Target, a glutaredoxin domain-containing protein from Rhodospirillales: MLVELYARKDCVFCGKVRAWFARHQIPYIEHTVSGVDDFARMQERLPGARSIPQVVIDDHLIGGLDTLLRYEGPLLERLKGPTPPLDAAPAASPSS

Starting minibinder, the first parent: QSLERARVREVSKILPEDLARHVIEVIMRDIKDGRPADRAIREAAKKFSRGDVRRLRRNIFEVIRIMQELDTLFWLLEQRRRQ

A model of the two together, with the target as the first chain:
């Protein structure tokens, strides 16, 4: 699973998205948007993006801070997903 | 200034103006002060919707979207003036 953030310097909303990822211990790659050309390149990849920040998961545009907060539960379930517990018991595996 | 006026104008399209001004202020204060945006949403709901948190919550997410778009637009205009 690959999580990406398009963000700019000195952006309050971008800071909140970074804090959200940190609070939930979600690793991500940040793409710095420094000007008009960077924004245009972002829009070329993500035609629906009209603002910064923008979050991308496995090449699908998720959205900005509004989307993270609105859909926090389902997104956390997807991002942190059930990890099968490490089964330290050597005796038997359940059959399917 | 002009960003602040634009926020009120655009948010007033989906909320009464006095509520729009308050919601914008609460969101900006929570973002700047590091409080969770969820707390700001709950505080606004208590003050303006008599506790109808669900209905106001949907509108507040739309407000946050609008504010991100305006912040980006004004930033882009400033970047273009520098070219």

The binder's fourth helix lies across the target's Phe13, Leu65 and Asp66 and reaches Val36 and Phe39, while a binder loop meets target Val12 and Lys16. Nothing here was measured: all structures and binding effects are computational predictions.

## Mutant 1

Q: Binder Arg29 has no steady contact, while Asp71 forms a salt bridge with target Arg8 and packs on Phe13. Is predicted binding lower or higher after Arg29→Lys and Asp71→Ser?

A: Much lower, with no reliable pose. Losing the salt bridge is a plausible cause, though two residues change at once.

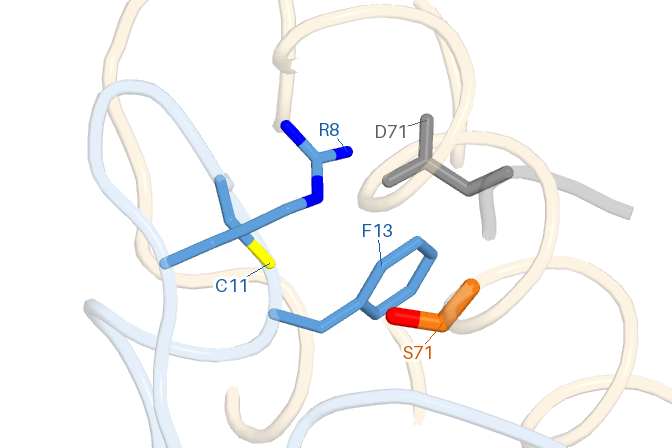
Asp71→Ser overlaid on the parent's pose near target Arg8, Cys11 and Phe13, with the old side chain gray, the new one orange and target residues blue. Only one of the repeated predictions is pictured each time, with dashes for its possible hydrogen bonds; a bond that most other predictions lack is treated as absent in the text.

## Mutant 2

Q: Binder Arg58, in helix 4, has no steady contact. Is Arg58→Tyr with Asp71→Ser an upgrade over the parent?

A: No, it is a large predicted downgrade, again without a dependable pose. Suspicion falls on the shared serine, which is shorter than aspartate and uncharged.

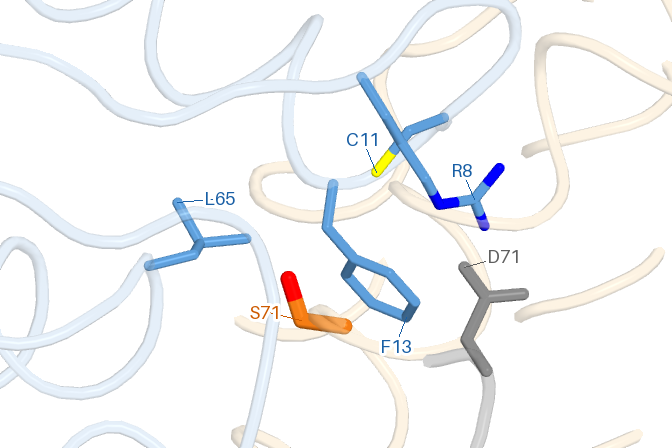
Asp71→Ser on the parent's pose, with target Arg8, Cys11, Phe13 and Leu65.

## Mutant 3

Q: Binder Phe61 packs on target Leu69 and Arg70, and binder Glu69 pairs with target Arg50 and rests on Ser51. Would you expect Phe61→Tyr and Glu69→Ala to help engagement?

A: No, modelled engagement seems unaffected. Tyrosine keeps the ring's contacts, while alanine only grazes Ser51. Binder Ala37 gains target Leu69, and binder Trp75 loses Ile52. The Arg50 salt bridge looks dispensable.

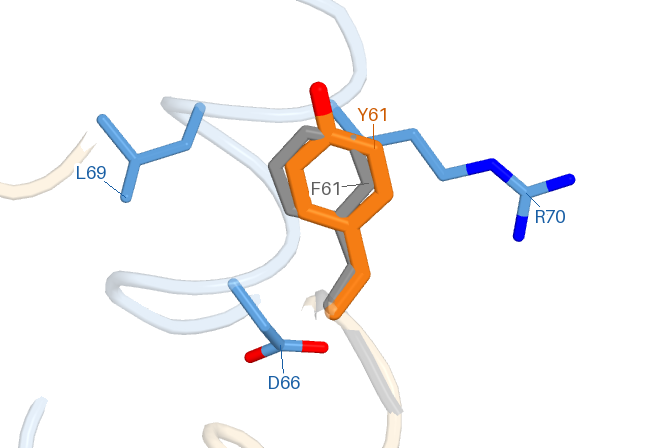
Phe61→Tyr beside target Asp66, Leu69 and Arg70.

## Mutant 4

Q: In the binder's loop, Ile31 packs on target Val12, Phe13 and Lys16, while Lys32 has no steady contact. Do Ile31→Ala and Lys32→Glu favour or disfavour binding?

A: They favour predicted binding, and this mutant becomes the parent. Ala31 only brushes target Lys16, and Glu32 Ala19. However, binder Met28 now packs on Val12, and binder Ile27 packs on Phe13 and hydrogen-bonds through its backbone to Lys16. A smaller residue 31 may let helix 2 settle closer, though neither substitution is tested alone.

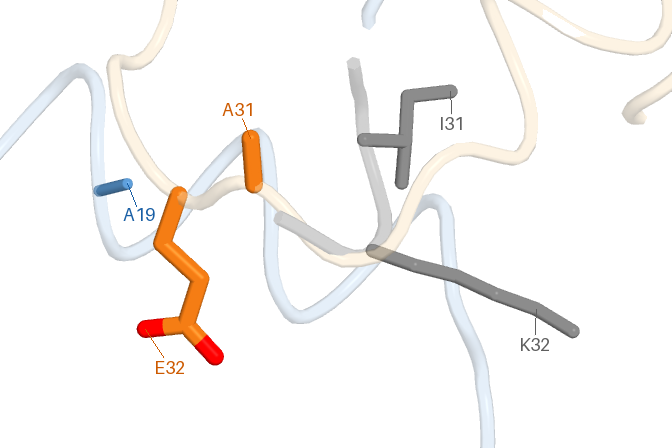
Ile31→Ala and Lys32→Glu near target Ala19, with the old binder overlaid on the new pose.

## Mutant 5

Q: In the new parent, Asp71 packs on target Phe13 without a steady Arg8 salt bridge, and Arg7 in helix 1 has no steady contact. Is binding lower or higher after Arg7→Met and Asp71→Ser?

A: Far lower in the prediction, with no trustworthy pose. The salt bridge alone therefore seems insufficient to explain this position's sensitivity.

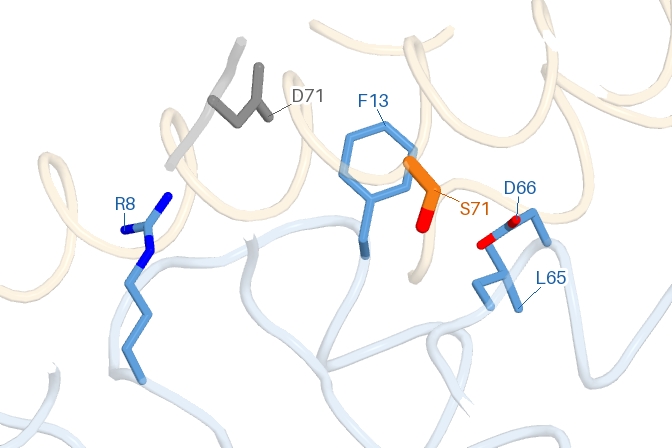
Asp71→Ser on the parent's pose, with target Arg8, Phe13, Leu65 and Asp66.

## Mutant 6

Q: The binder's own Arg50, in helix 4, makes no lasting contact. Is Arg50→Pro with Asp71→Ser an upgrade?

A: No, it is a steep computed downgrade, and the pose is uncertain. Proline may disturb the helix, but the serine remains the common suspect.

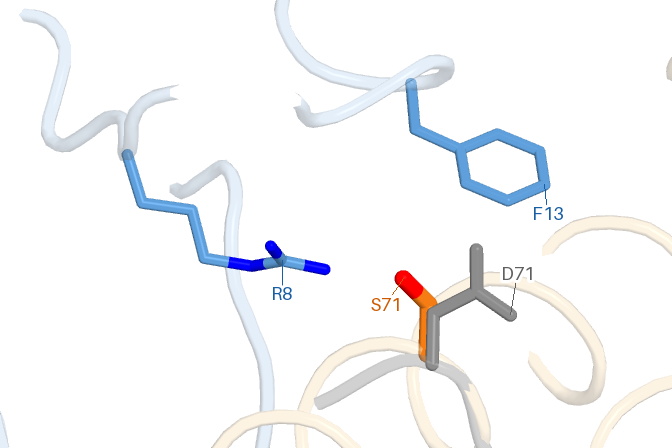
Asp71→Ser on the parent's pose, with target Arg8 and Phe13.

## Mutant 7

Q: Binder Glu78, further along helix 4, also lacks a steady contact. Would you expect Asp71→Ser and Glu78→Asp to help?

A: No, they should greatly hinder engagement, and no convincing pose emerges. The change at 78 is mild, which again points to Asp71.

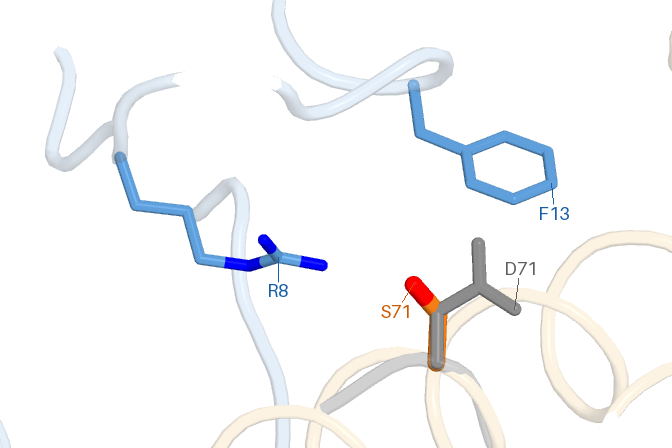
Asp71→Ser beside target Arg8 and Phe13, overlaid on the parent's pose.

## Mutant 8

Q: Binder Phe61 rests on target Leu69 and Arg70, and the terminal Gln83 grazes Val36. Do Phe61→Tyr and Gln83→Phe favour or disfavour binding?

A: They are predicted to do neither. Tyr61 keeps the packing and adds a hydrogen bond to target Leu69's backbone, while Phe83 finds no steady partner. A backbone hydrogen bond from the parent's Arg29 to target Lys16 disappears. Any gain may be small or offset.

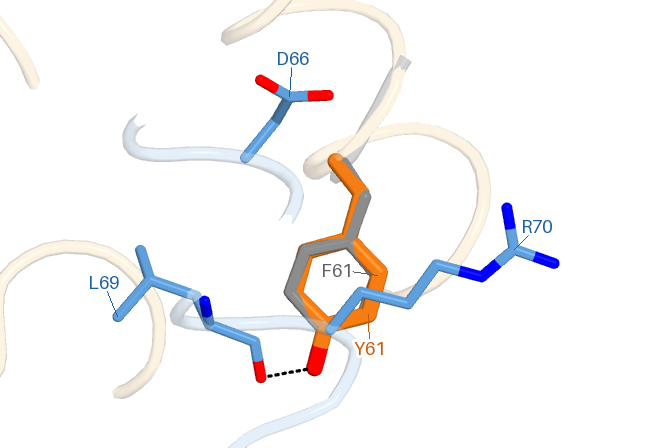
Phe61→Tyr with target Asp66, Leu69 and Arg70.

## Mutant 9

Q: Binder Glu32 skims target Ala19, and Phe61 covers Leu69 and Arg70. Is binding lower or higher after Glu32→Lys and Phe61→Ala?

A: Neither; it is computed to be essentially the same. Lys32 still skims Ala19, and Ala61 packs on target Asp66. Binder Pro36 trades target Leu69 for Trp20 and Leu65, and binder Arg58 reaches Arg70, while binder Met28 loses Phe13 and Arg29 loses Lys16. Such readjustment may compensate for the missing ring.

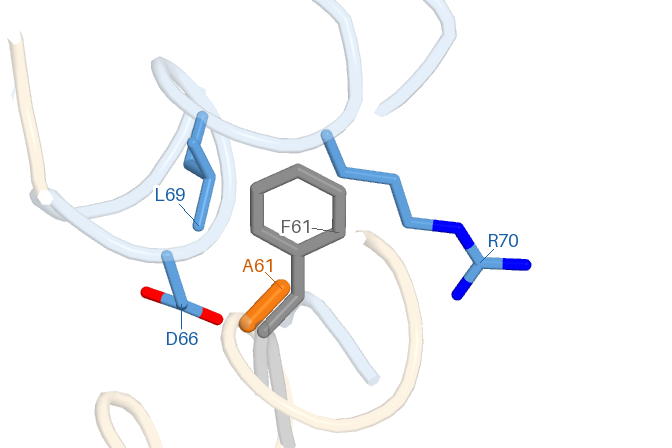
Phe61→Ala near target Asp66, Leu69 and Arg70.

## Mutant 10

Q: Binder Arg57 lightly touches target Leu69 and Arg70, and Leu76 packs on Val36 and Phe39. Is Arg57→Phe with Leu76→Arg an upgrade?

A: No, it is a large predicted downgrade. The binder adopts a different pose, with Phe57 on target Glu77 and Arg78, and Arg76 hydrogen-bonded to the backbone of target Pro47. A charge probably suits the hydrophobic Val36 and Phe39 patch poorly, although Phe57 could contribute.

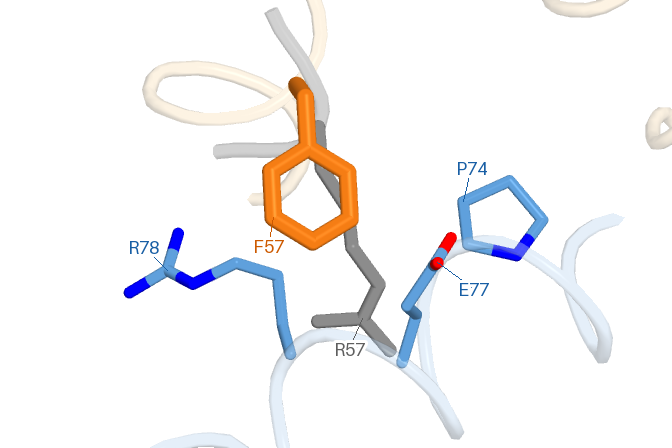
Arg57→Phe near target Pro74, Glu77 and Arg78, with the old binder overlaid on the new pose.

## Mutant 11

Q: Binder Asp33 grazes target Arg23, and Phe61 lies on Leu69 and Arg70. Would you expect Asp33→Ser and Phe61→Leu to help?

A: No, predicted engagement seems unchanged. Ser33 brushes target Ala19, and Leu61 keeps the ring's partners. Binder Arg57 gains a hydrogen bond to target Leu69's backbone, while binder Met28 loses Phe13 and Arg29 loses Lys16. Position 61 appears tolerant of varied side chains.

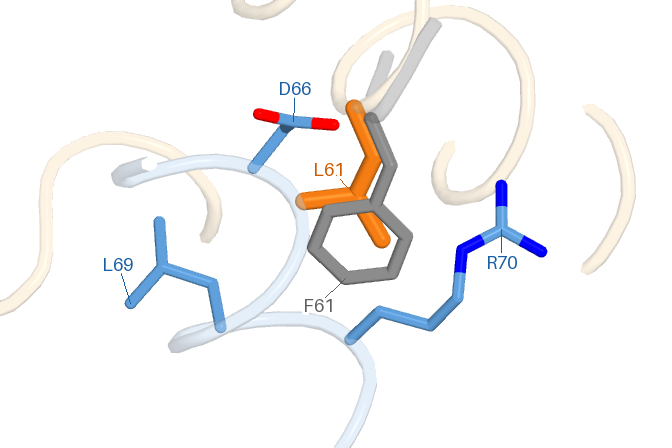
Phe61→Leu beside target Asp66, Leu69 and Arg70.

## Mutant 12

Q: Binder Arg29 hydrogen-bonds through its backbone to target Lys16, and Asp71 sits against Phe13. Do Arg29→Ser and Asp71→Pro favour or disfavour binding?

A: They strongly disfavour modelled binding, leaving no reliable pose. Like serine, proline removes the carboxylate at 71, and it may also kink the helix.

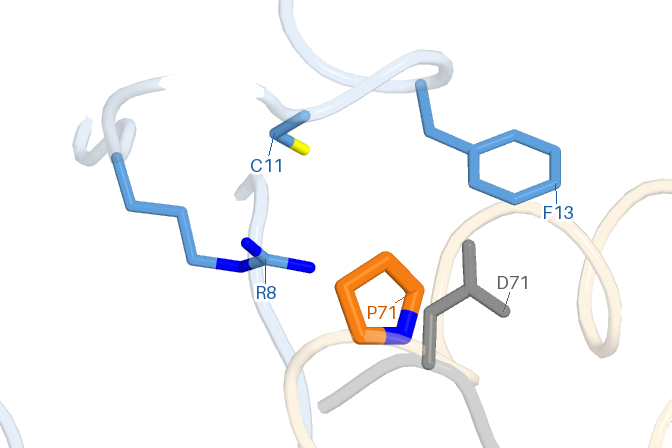
Asp71→Pro on the parent's pose, with target Arg8, Cys11 and Phe13.

## Mutant 13

Q: Binder Ile27 and Asp71 both pack on target Phe13, and Ile27's backbone bonds to Lys16. Is binding lower or higher after Ile27→Lys and Asp71→Asn?

A: Much lower by prediction, with the pose unresolved. Asparagine resembles aspartate in size, hinting that charge matters. However, placing lysine beside target Phe13 and Lys16 could be harmful in itself.

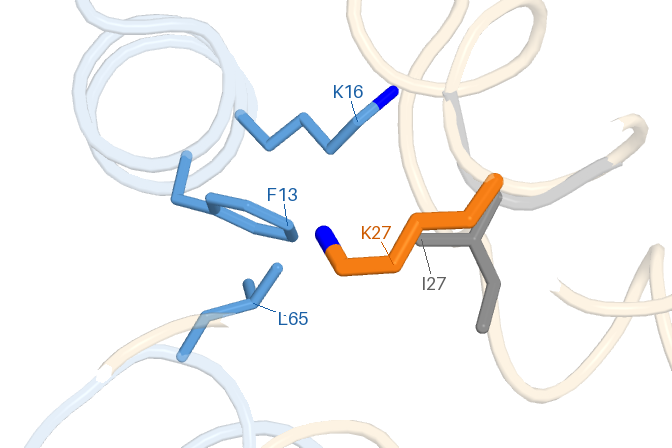
Ile27→Lys on the parent's pose, with target Phe13, Lys16 and Leu65.

## Mutant 14

Q: With binder Arg29 at target Lys16 and Asp71 at Phe13, is Arg29→Asn with Asp71→Gly an upgrade?

A: No, it is a severe computed downgrade without a credible pose. Glycine offers neither charge nor side-chain packing, consistent with a need for aspartate.

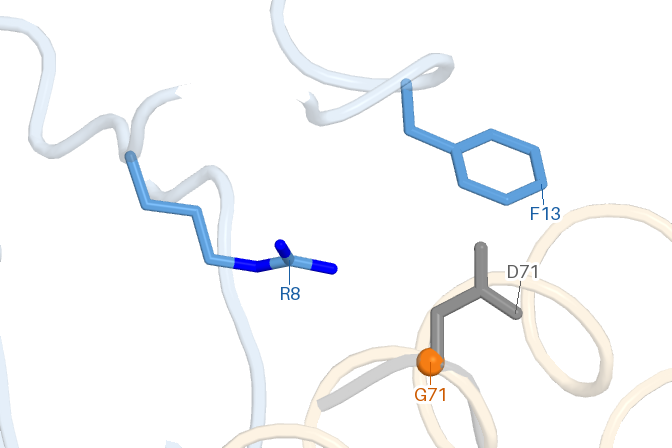
Asp71→Gly on the parent's pose, with target Arg8 and Phe13.

## Mutant 15

Q: In this parent, Glu69 only brushes target Arg50 and Ser51, and Gln83 brushes Val36. Would you expect Glu69→Tyr and Gln83→Val to help?

A: No, engagement looks unaffected in the model. Tyr69 makes the same glancing contacts, Val83 has no steady partner, and binder Arg29 loses its bond to target Lys16. Both substituted positions seem peripheral.

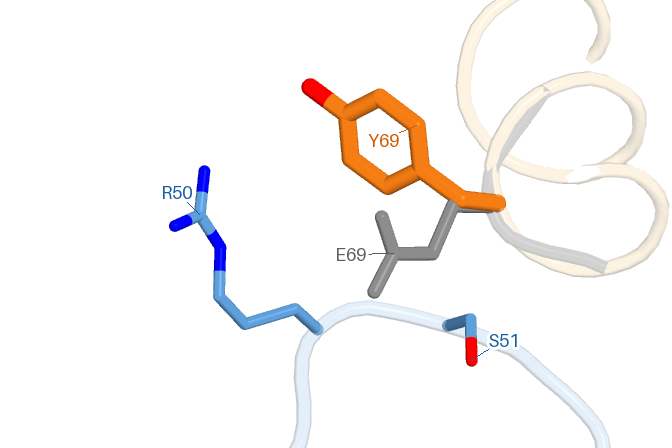
Glu69→Tyr near target Arg50 and Ser51.

## Mutant 16

Q: In binder helix 2, His22 has no steady contact, and Arg29's backbone bonds to target Lys16. Do His22→Phe and Arg29→Lys favour or disfavour binding?

A: They favour predicted binding, and the mutant replaces the parent. Neither new residue touches the target steadily, so contacts do not explain the gain. Lys29's presence here further implicates Asp71→Ser in mutant 1.

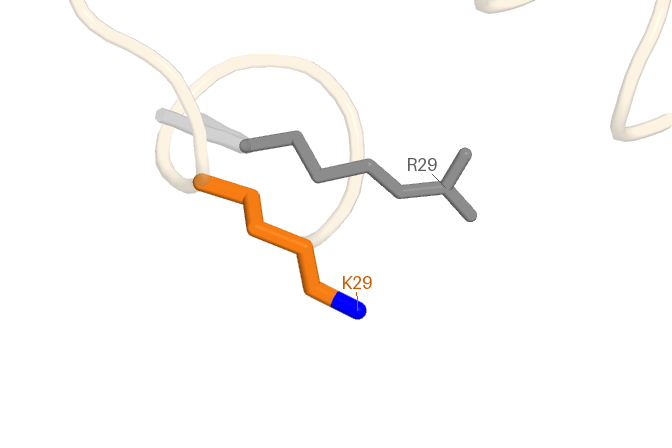
Arg29→Lys, with no target residue close enough to be drawn.

## What the target wants

The best design carries His22→Phe, Arg29→Lys, Ile31→Ala and Lys32→Glu, and is predicted to bind far better than the start.

Its sequence: QSLERARVREVSKILPEDLARFVIEVIMKDAEDGRPADRAIREAAKKFSRGDVRRLRRNIFEVIRIMQELDTLFWLLEQRRRQ

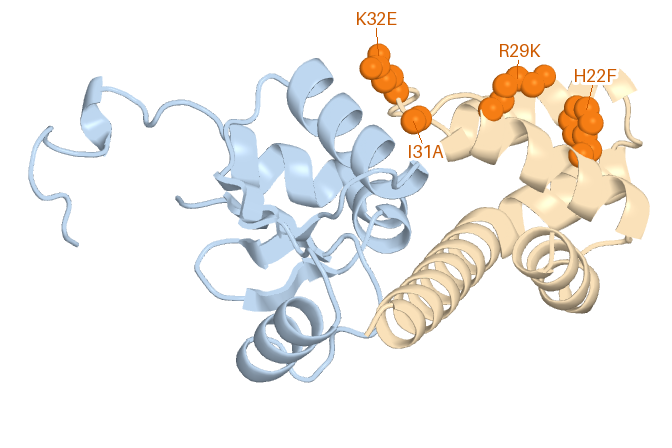
The final complex, with the target pale blue, the binder pale orange and side chains that differ from the start as orange spheres.

The predictions favour a hydrophobic cover for target Val12 and Phe13, supplied by binder Ile27, Met28 and Met67. They also favour a small residue at 31, tested only in combination, with nearby backbone groups hydrogen-bonding to target Lys16.

Along helix 4, binder Ile64 packs on target Leu65 and Asp66, while the polar Gln68 hydrogen-bonds to Asp66 and the Leu65 backbone. Binder Thr72 bonds to target Ile52's backbone, and the broad ring of Trp75 covers target Arg8, Val33 to Gly35, and Ile52. These binder residues are never varied, so their importance is inferred from the structure.

Above all, the predictions favour keeping binder Asp71 beside target Phe13. Every mutant replacing it fares far worse, although each carries a second substitution. They also favour a hydrophobic residue at 76 against target Val36 and Phe39, and argue more tentatively against positive charge at 27 or 76. Binder positions 61, 69 and 83 appear to leave room for variation.